The target is a DUF3368 domain-containing protein from Cyanophyceae.

Target sequence: MIDEQLGRQIAIEHNLKITGILGILIEAKRQGFIPLVKPILDDLINIAQFWVNPSLYNRILSIVRES

Starting binder, the initial template: EEEEEEIEIPELSEEDYELAILMVELIISYHRYKEDPDDKGLKDAFKEAYKKVRRYLKKNPDLDPELRKMAKRILRNIVERVDDPEFLELAALE

A model of the two together, with the target as the first chain:
Amino acid sequence: MIDEQLGRQIAIEHNLKITGILGILIEAKRQGFIPLVKPILDDLINIAQFWVNPSLYNRILSIVRES
Amino acid sequence: EEEEEEIEIPELSEEDYELAILMVELIISYHRYKEDPDDKGLKDAFKEAYKKVRRYLKKNPDLDPELRKMAKRILRNIVERVDDPEFLELAALE
């Protein structure tokens, strides 16, 4: 339990550093540069080989209404 | 829709923000190229986006270390995923 909370905190801090990139994806859809965020986000995660908090991932898709 | 920000987006320096934009553009152009690899315009846009990220990393040594590390991983892993002799030649220039 304590180890899990520490791991979650480290993951949150890591995701804060990448949220700028995620915000750019949301804005790109809003301005019509891309029709869907999800495929771009999935490619980004796969190619950059980084872990995204599942709560953050689902939150982004909810914001852009691609649940 | 968002009643409160779950995670605030930190203010990036202008240089870090530019890198983030270039990385997003690269992933978008890569995605588009993958879906229509015979389209010369998409291929050219993808190659230009790759070059832009690479040049920006060389030009800006004081970028956020996590963002720089991510960008370098993207460049390397894209090379491993693209089956195009022109692109492999481009990537060999480092």

All structures and effects on binding here are computed estimates, presumably reasonable but never measured.

Does the p.Ala20Met variant show enhanced predicted affinity over the template? Yes, enhanced. In the binder's first helix, Ala20 only grazes target Ile21 and Ile24, whereas methionine rests against target Gly20 and Ile21. Its longer nonpolar chain probably fills space left open by the glycine. Binder Glu66 also gains a salt bridge to target Lys17. This design becomes the template.

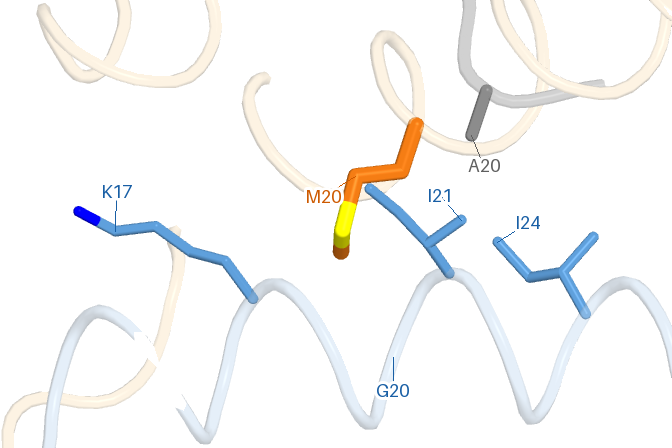
The p.Ala20Met change, with the old side chain gray, the new one orange, and target Lys17, Gly20, Ile21 and Ile24 blue. Here and below, any dashes link polar atoms that lie close in one sampled model; the text counts only contacts that most of the models share.

Does p.Arg81Gln strengthen modelled binding? No, it stays about the same. In the template, this third-helix arginine only brushes target Asn46 and Ile47, and glutamine does likewise, so the charge seems to contribute little. The template keeps arginine.

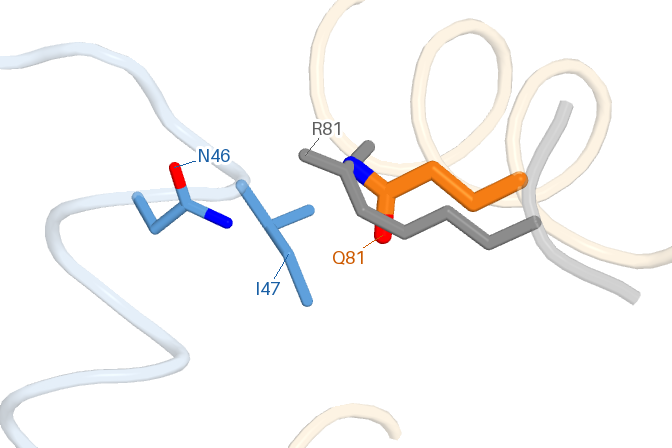
The p.Arg81Gln change beside target Asn46 and Ile47.

Are p.Pro10Gly, p.Tyr17Phe and p.Ile78Ser together expected to enhance or reduce affinity? Neither, so the template stands. Binder loop residue 10 gives up its packing against target Gln9 and Glu13, while Phe17 in the first helix sits more snugly on target Ile24 than tyrosine does. Binder residue 78 stays at the fringe of target Ile47. Small gains and losses may cancel.

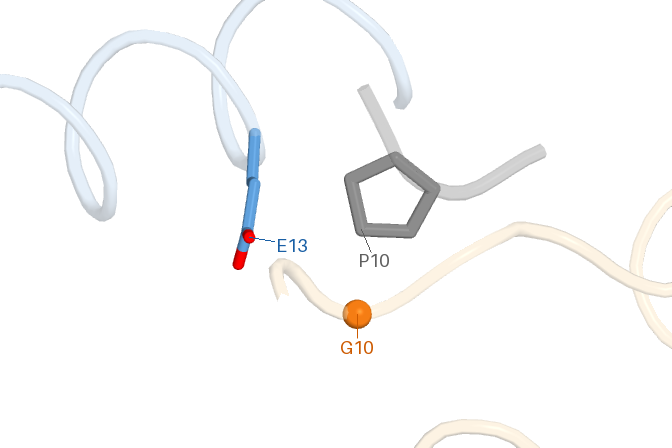
The p.Pro10Gly change near target Glu13, with the old binder overlaid on the new pose.

Do p.Glu11Ala, p.Leu67Phe and p.Arg73Glu hurt predicted binding? Yes, they hurt it. Binder loop residue 11 has no lasting contact either way. In the third helix, Phe67 adds packing with target Ile21, but Glu73 loses arginine's hydrogen bond to the target Ala48 backbone and its contact with target Gln49. Glutamate cannot donate that bond, a plausible cost that this design does not isolate.

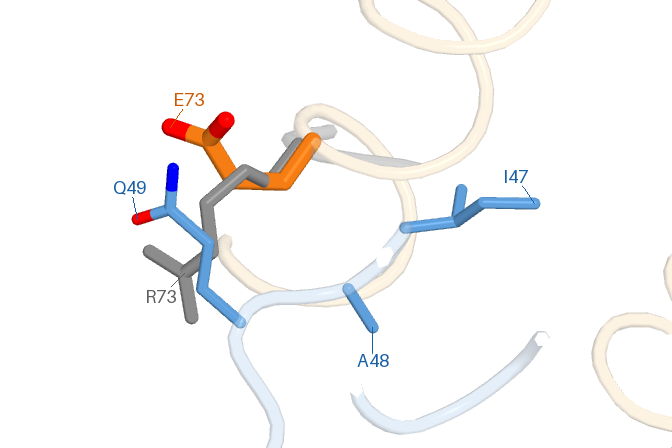
The p.Arg73Glu change beside target Ile47, Ala48 and Gln49.

What is the expected binding outcome of p.Asp64Gln? Probably diminished binding. The binder's loop aspartate forms a salt bridge with target Lys17. Neutral glutamine still lies against the lysine but cannot pair with its charge, which likely explains the loss. Binder Glu66 also loses its hydrogen bond to target His14.

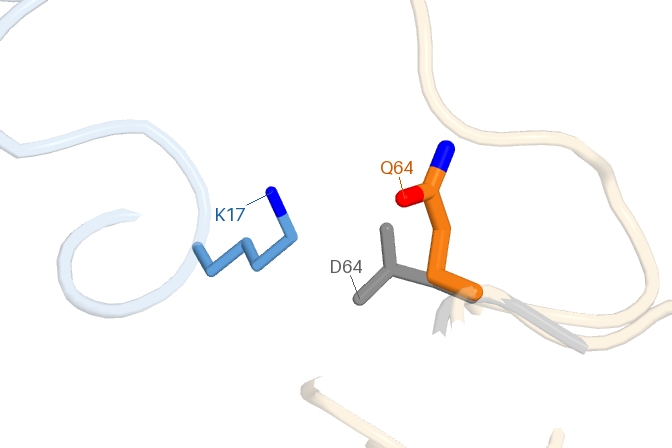
The p.Asp64Gln change near target Lys17, with the old binder overlaid on the new pose.

After p.Met20Thr, p.Arg73Tyr and p.Arg76Gln, does predicted binding go down? Yes, sharply. Binder Thr20 still meets target Gly20 and Ile21 and adds Ile24. Binder Tyr73 trades the backbone bond at target Ala48 for a hydrogen bond to Gln49, and binder residue 76 remains without a stable partner. The binder shifts, and its Ile27 leaves target Ile47, but no single change can be blamed.

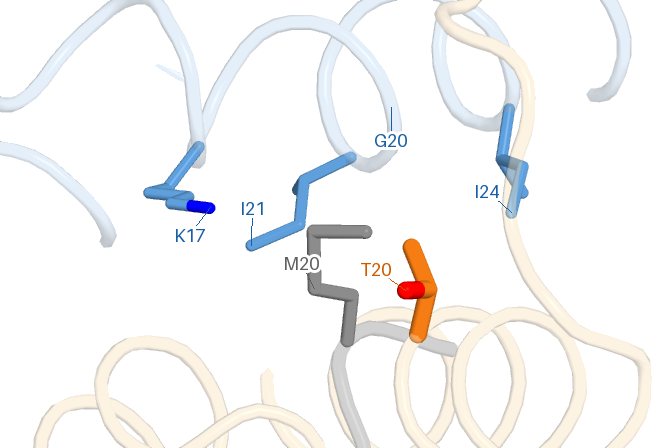
The p.Met20Thr change among target Lys17, Gly20, Ile21 and Ile24.

Does the design with p.Ile9Trp, p.Met20Leu and p.Ile28Met show enhanced predicted affinity? No, it is greatly diminished. In the template, loop residue Ile9 grazes target Ile12, Met20 covers target Gly20 and Ile21, and Ile28 meets target Ile34. The variant cannot be placed reliably, so contacts cannot explain the loss.

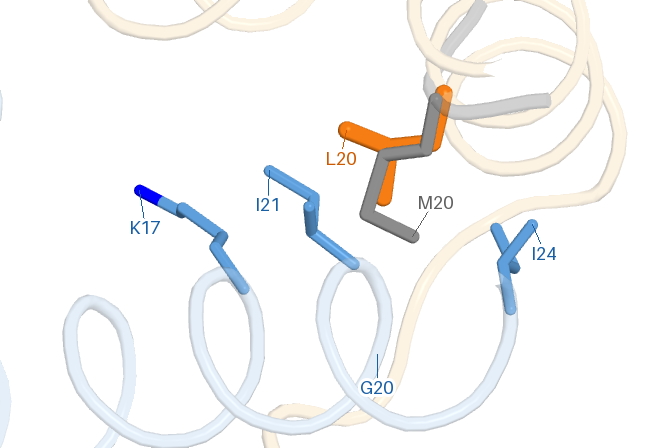
The p.Met20Leu change, overlaid on the template's pose, with target Lys17, Gly20, Ile21 and Ile24.

Does p.Glu66Arg strengthen modelled binding? No, it gets much weaker. The binder's third-helix glutamate hydrogen-bonds to target His14 and pairs with target Lys17, while arginine holds neither. Repulsion from the lysine is a likely cause, and binder Val24 also loses its packing against target Leu25.

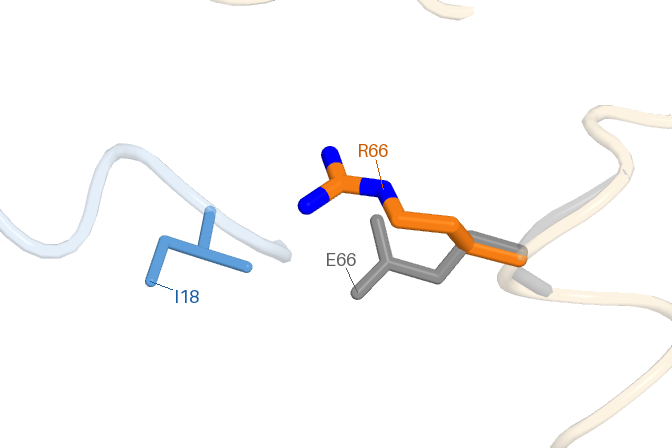
The p.Glu66Arg change near target Ile18, with the old binder overlaid on the new pose.

Are p.Leu12Arg, p.Arg32Lys and p.Arg81Lys expected to enhance or reduce affinity? Neither, and none is kept. Binder loop residue 12 retains target Lys17 but loses Leu16. In the binder's helices, Lys32 drops arginine's hydrogen bond to the target Phe33 backbone, while Lys81 makes closer contact with target Ile47. These differences appear minor or offsetting.

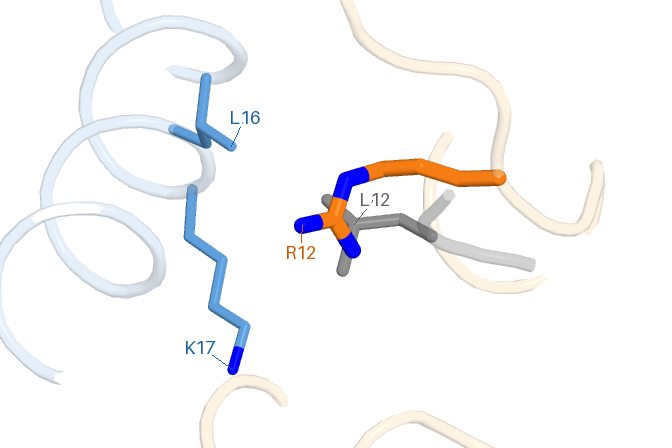
The p.Leu12Arg change beside target Leu16 and Lys17.

Do p.Glu66Asp, p.Leu67Met and p.Arg73Tyr hurt predicted binding? Yes, severely. The template's Glu66 and Leu67 engage target Lys17, and its Arg73 bonds to the target Ala48 backbone. Disturbing both parts of the third helix may be too much, but the variant's placement is too uncertain to tell.

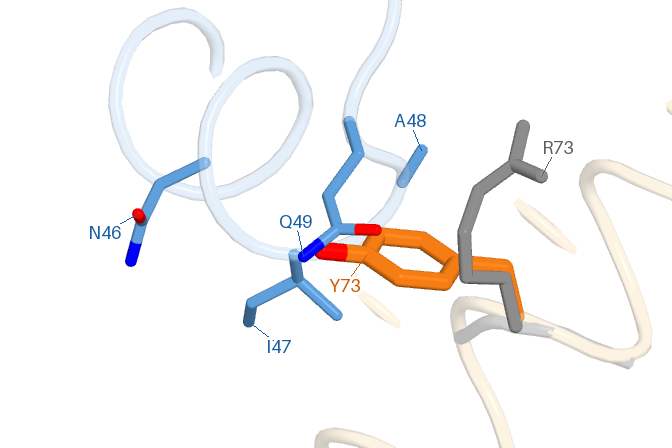
The p.Arg73Tyr change, overlaid on the template's pose, with target Asn46 through Gln49.

What is the expected binding outcome of p.Ile28Trp? Probably much diminished binding. This first-helix isoleucine nestles against target Ile34. Tryptophan reaches target Ile40 as well, but the binder moves and loses hydrogen bonds to target Phe33 and His14. The large ring seems too bulky for this nonpolar patch.

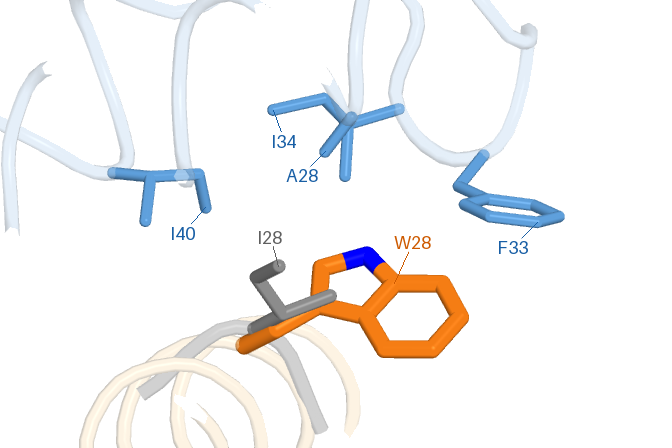
The p.Ile28Trp change among target Ala28, Phe33, Ile34 and Ile40.

After p.Leu67Arg, does predicted binding go down? Yes, steeply. The binder's third-helix leucine lies against target Lys17, whereas arginine finds no stable partner. The binder shifts and sheds packing at target Ile24 and Leu25, plausibly because a positive charge replaces a nonpolar neighbor of the lysine.

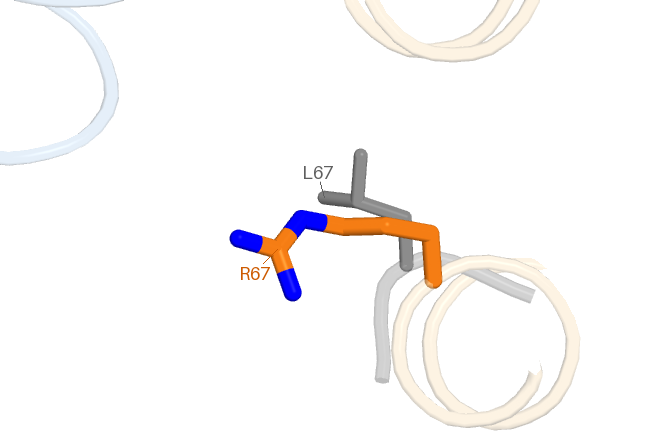
The p.Leu67Arg change, with the old binder overlaid on the new pose and no target residue near enough to draw.

Does the design with p.Ile7Gln, p.Ile9Leu and p.His31Leu show enhanced predicted affinity? No, it is far lower. The template's loop isoleucines only skim the target, but its first-helix His31 rests on target Pro39 and Ile40 and hydrogen-bonds to Asp43. Leucine cannot make that bond, though with grouped changes and no trustworthy pose this remains a suspicion.

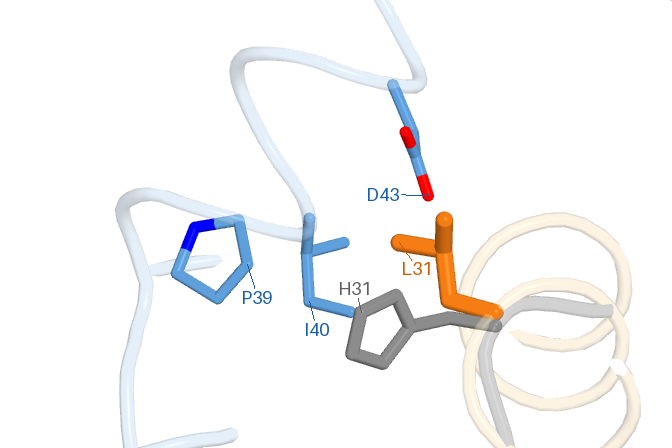
The p.His31Leu change, overlaid on the template's pose, with target Pro39, Ile40 and Asp43.

Does p.Ile21Trp strengthen modelled binding? No, it stays about the same, and the template stands. Tryptophan in the binder's first helix keeps isoleucine's contact with target Ile24 and extends to target Phe33. Extra nonpolar surface here apparently adds little.

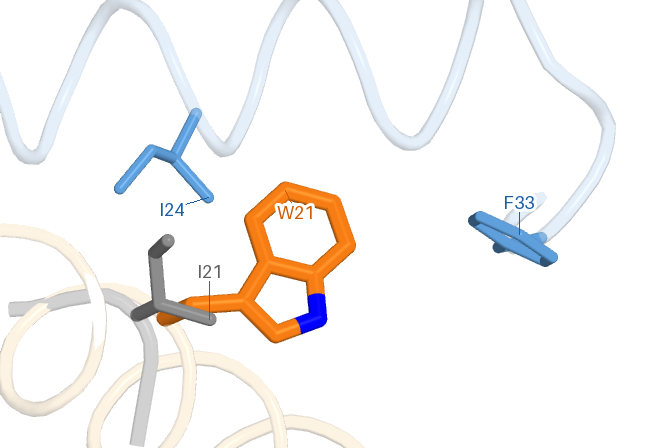
The p.Ile21Trp change beside target Ile24 and Phe33.

Are p.Ile9Leu, p.Met70Phe and p.Asn77Thr expected to enhance or reduce affinity? They are expected to reduce it greatly. The template's Ile9 is peripheral, but in its third helix Met70 fits among target Ile21, Ala48 and Phe50, and Asn77 bonds to the target Ile47 backbone. A rigid ring might crowd that site, or threonine might fall short, but there is no dependable pose to confirm either.

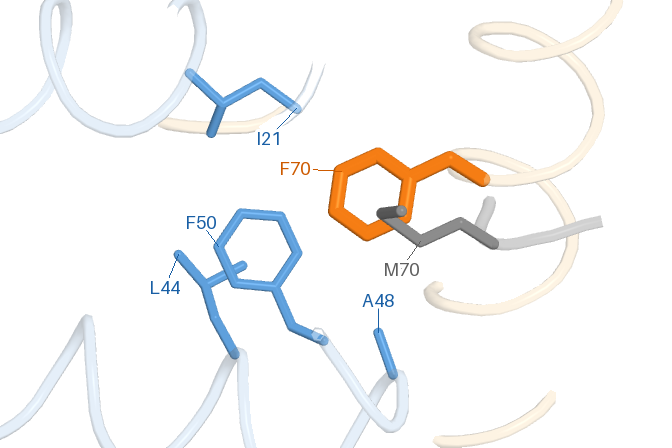
The p.Met70Phe change among target Ile21, Leu44, Ala48 and Phe50.

Do p.Glu8Lys, p.Glu66Ser and p.Arg73Glu hurt predicted binding? Yes, they do. Binder loop residue 8 only brushes target Gln9 either way. Binder Ser66 loses glutamate's bonds to target His14 and Lys17, and binder Glu73 lets go of target Ala48 and Gln49. Either loss could matter, although p.Arg73Glu has now appeared in both this setback and an earlier one.

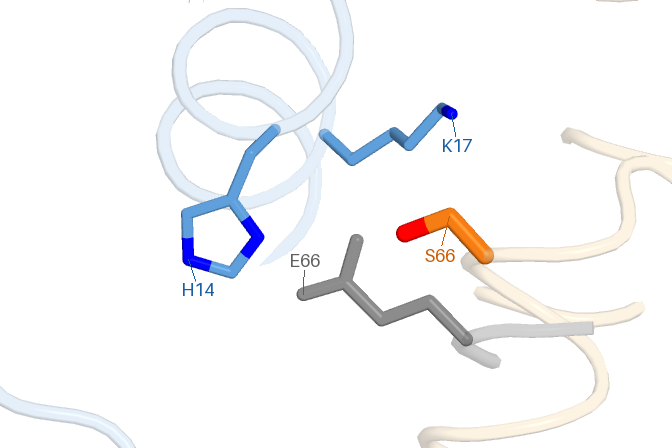
The p.Glu66Ser change beside target His14 and Lys17.

What is the expected binding outcome of p.Glu66Ser alone? Probably unchanged binding, so the template keeps glutamate. Serine gives up the bond to target His14 and replaces the salt bridge to target Lys17 with a hydrogen bond. Negative charge thus seems dispensable at binder position 66, which casts more suspicion on p.Arg73Glu in the previous design.

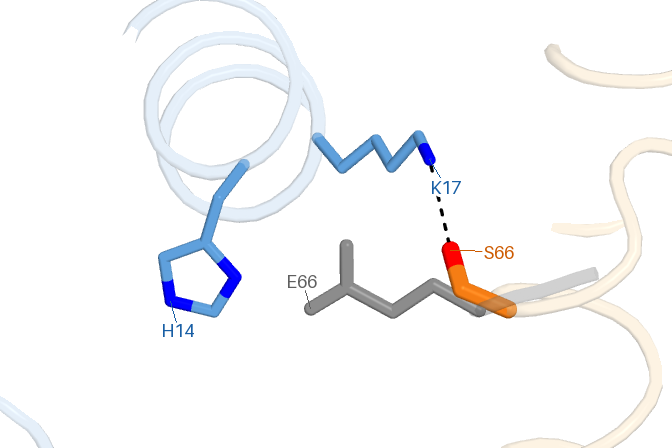
Target His14 and Lys17 next to the p.Glu66Ser change.

After p.Glu2Leu, p.Ile7Pro and p.Ile21Ala, does predicted binding go down? No, it goes up instead, and this design becomes the template. In the binder's opening loop, residue 2 has no lasting contact before or after, and Pro7 loses a glancing touch on target Gln5. In the first helix, Ala21 retains little of isoleucine's packing against target Ile24. These contacts do not explain the gain, and no individual change can take the credit.

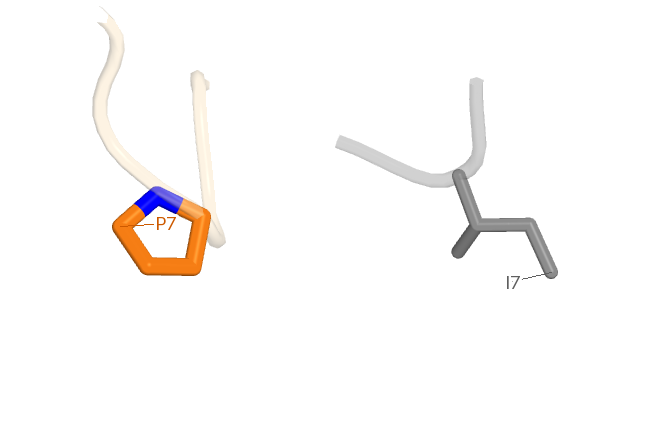
The p.Ile7Pro change, with the old binder overlaid on the new pose and no target residue near enough to draw.

Does the design with p.Met20Gln, p.His31Thr and p.Glu66Ser show enhanced predicted affinity over the new template? No, it is greatly diminished. Binder Gln20 still covers target Gly20 and Ile21 and bonds to the Lys17 backbone, while binder Thr31 keeps a hydrogen bond to target Asp43. However, binder Ser66 forfeits the salt bridge, and binder Leu12, Asp64 and Leu67 all stop packing against target Lys17. Loosening around that lysine may be the combined cost.

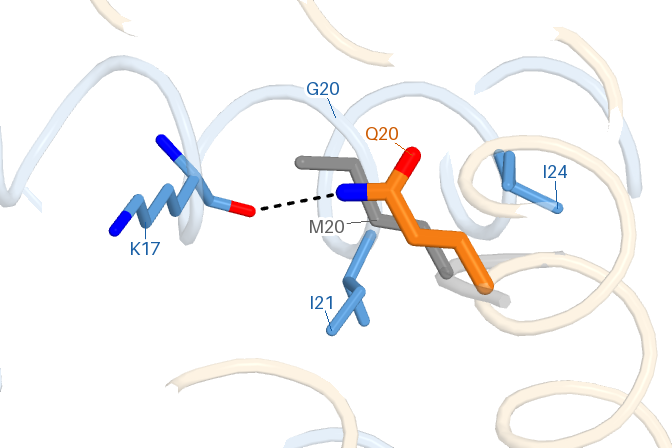
The p.Met20Gln change among target Lys17, Gly20, Ile21 and Ile24.

The best design carries p.Glu2Leu, p.Ile7Pro, p.Ala20Met and p.Ile21Ala. It is predicted to bind better than the starting binder, with a confidently modelled interface.

Final sequence: ELEEEEPEIPELSEEDYELMALMVELIISYHRYKEDPDDKGLKDAFKEAYKKVRRYLKKNPDLDPELRKMAKRILRNIVERVDDPEFLELAALE

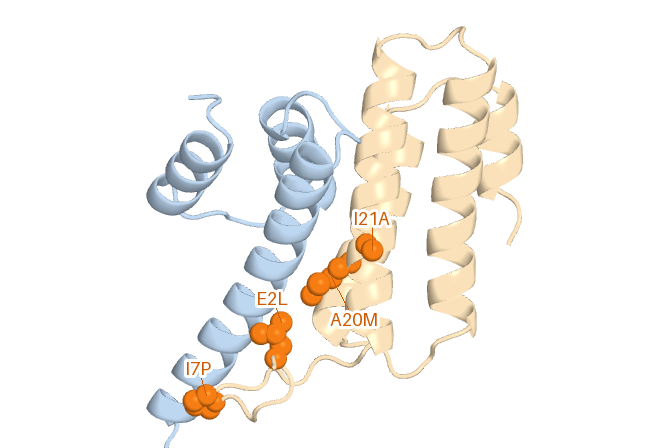
The final complex, with the target pale blue, the binder pale orange, and side chains that differ from the start as orange spheres.

The predictions favor a binder with a well-fitted nonpolar face. Methionine at binder position 20, over target Gly20 and Ile21, is the only gain traced to a single change. Binder Val24, Ile27, Ile28, Tyr30 and Ile74 extend that face across target Ile24, Leu25, Ile34, Ile40, Leu44 and Ile47, though of these only position 28 is varied. Binder position 21 appears to accept small or large side chains.

Around target Lys17, the predictions favor an acidic residue at binder position 64, leucine at 67, and glutamate or serine at 66. Elsewhere they support keeping hydrogen bonds from binder His31 to target Asp43, and from binder Arg73 and Asn77 to the target backbone at Ala48 and Ile47, although that evidence comes from grouped changes. What they most clearly disfavor is positively charged arginine at binder position 66 or 67 and a ring as bulky as tryptophan at 28.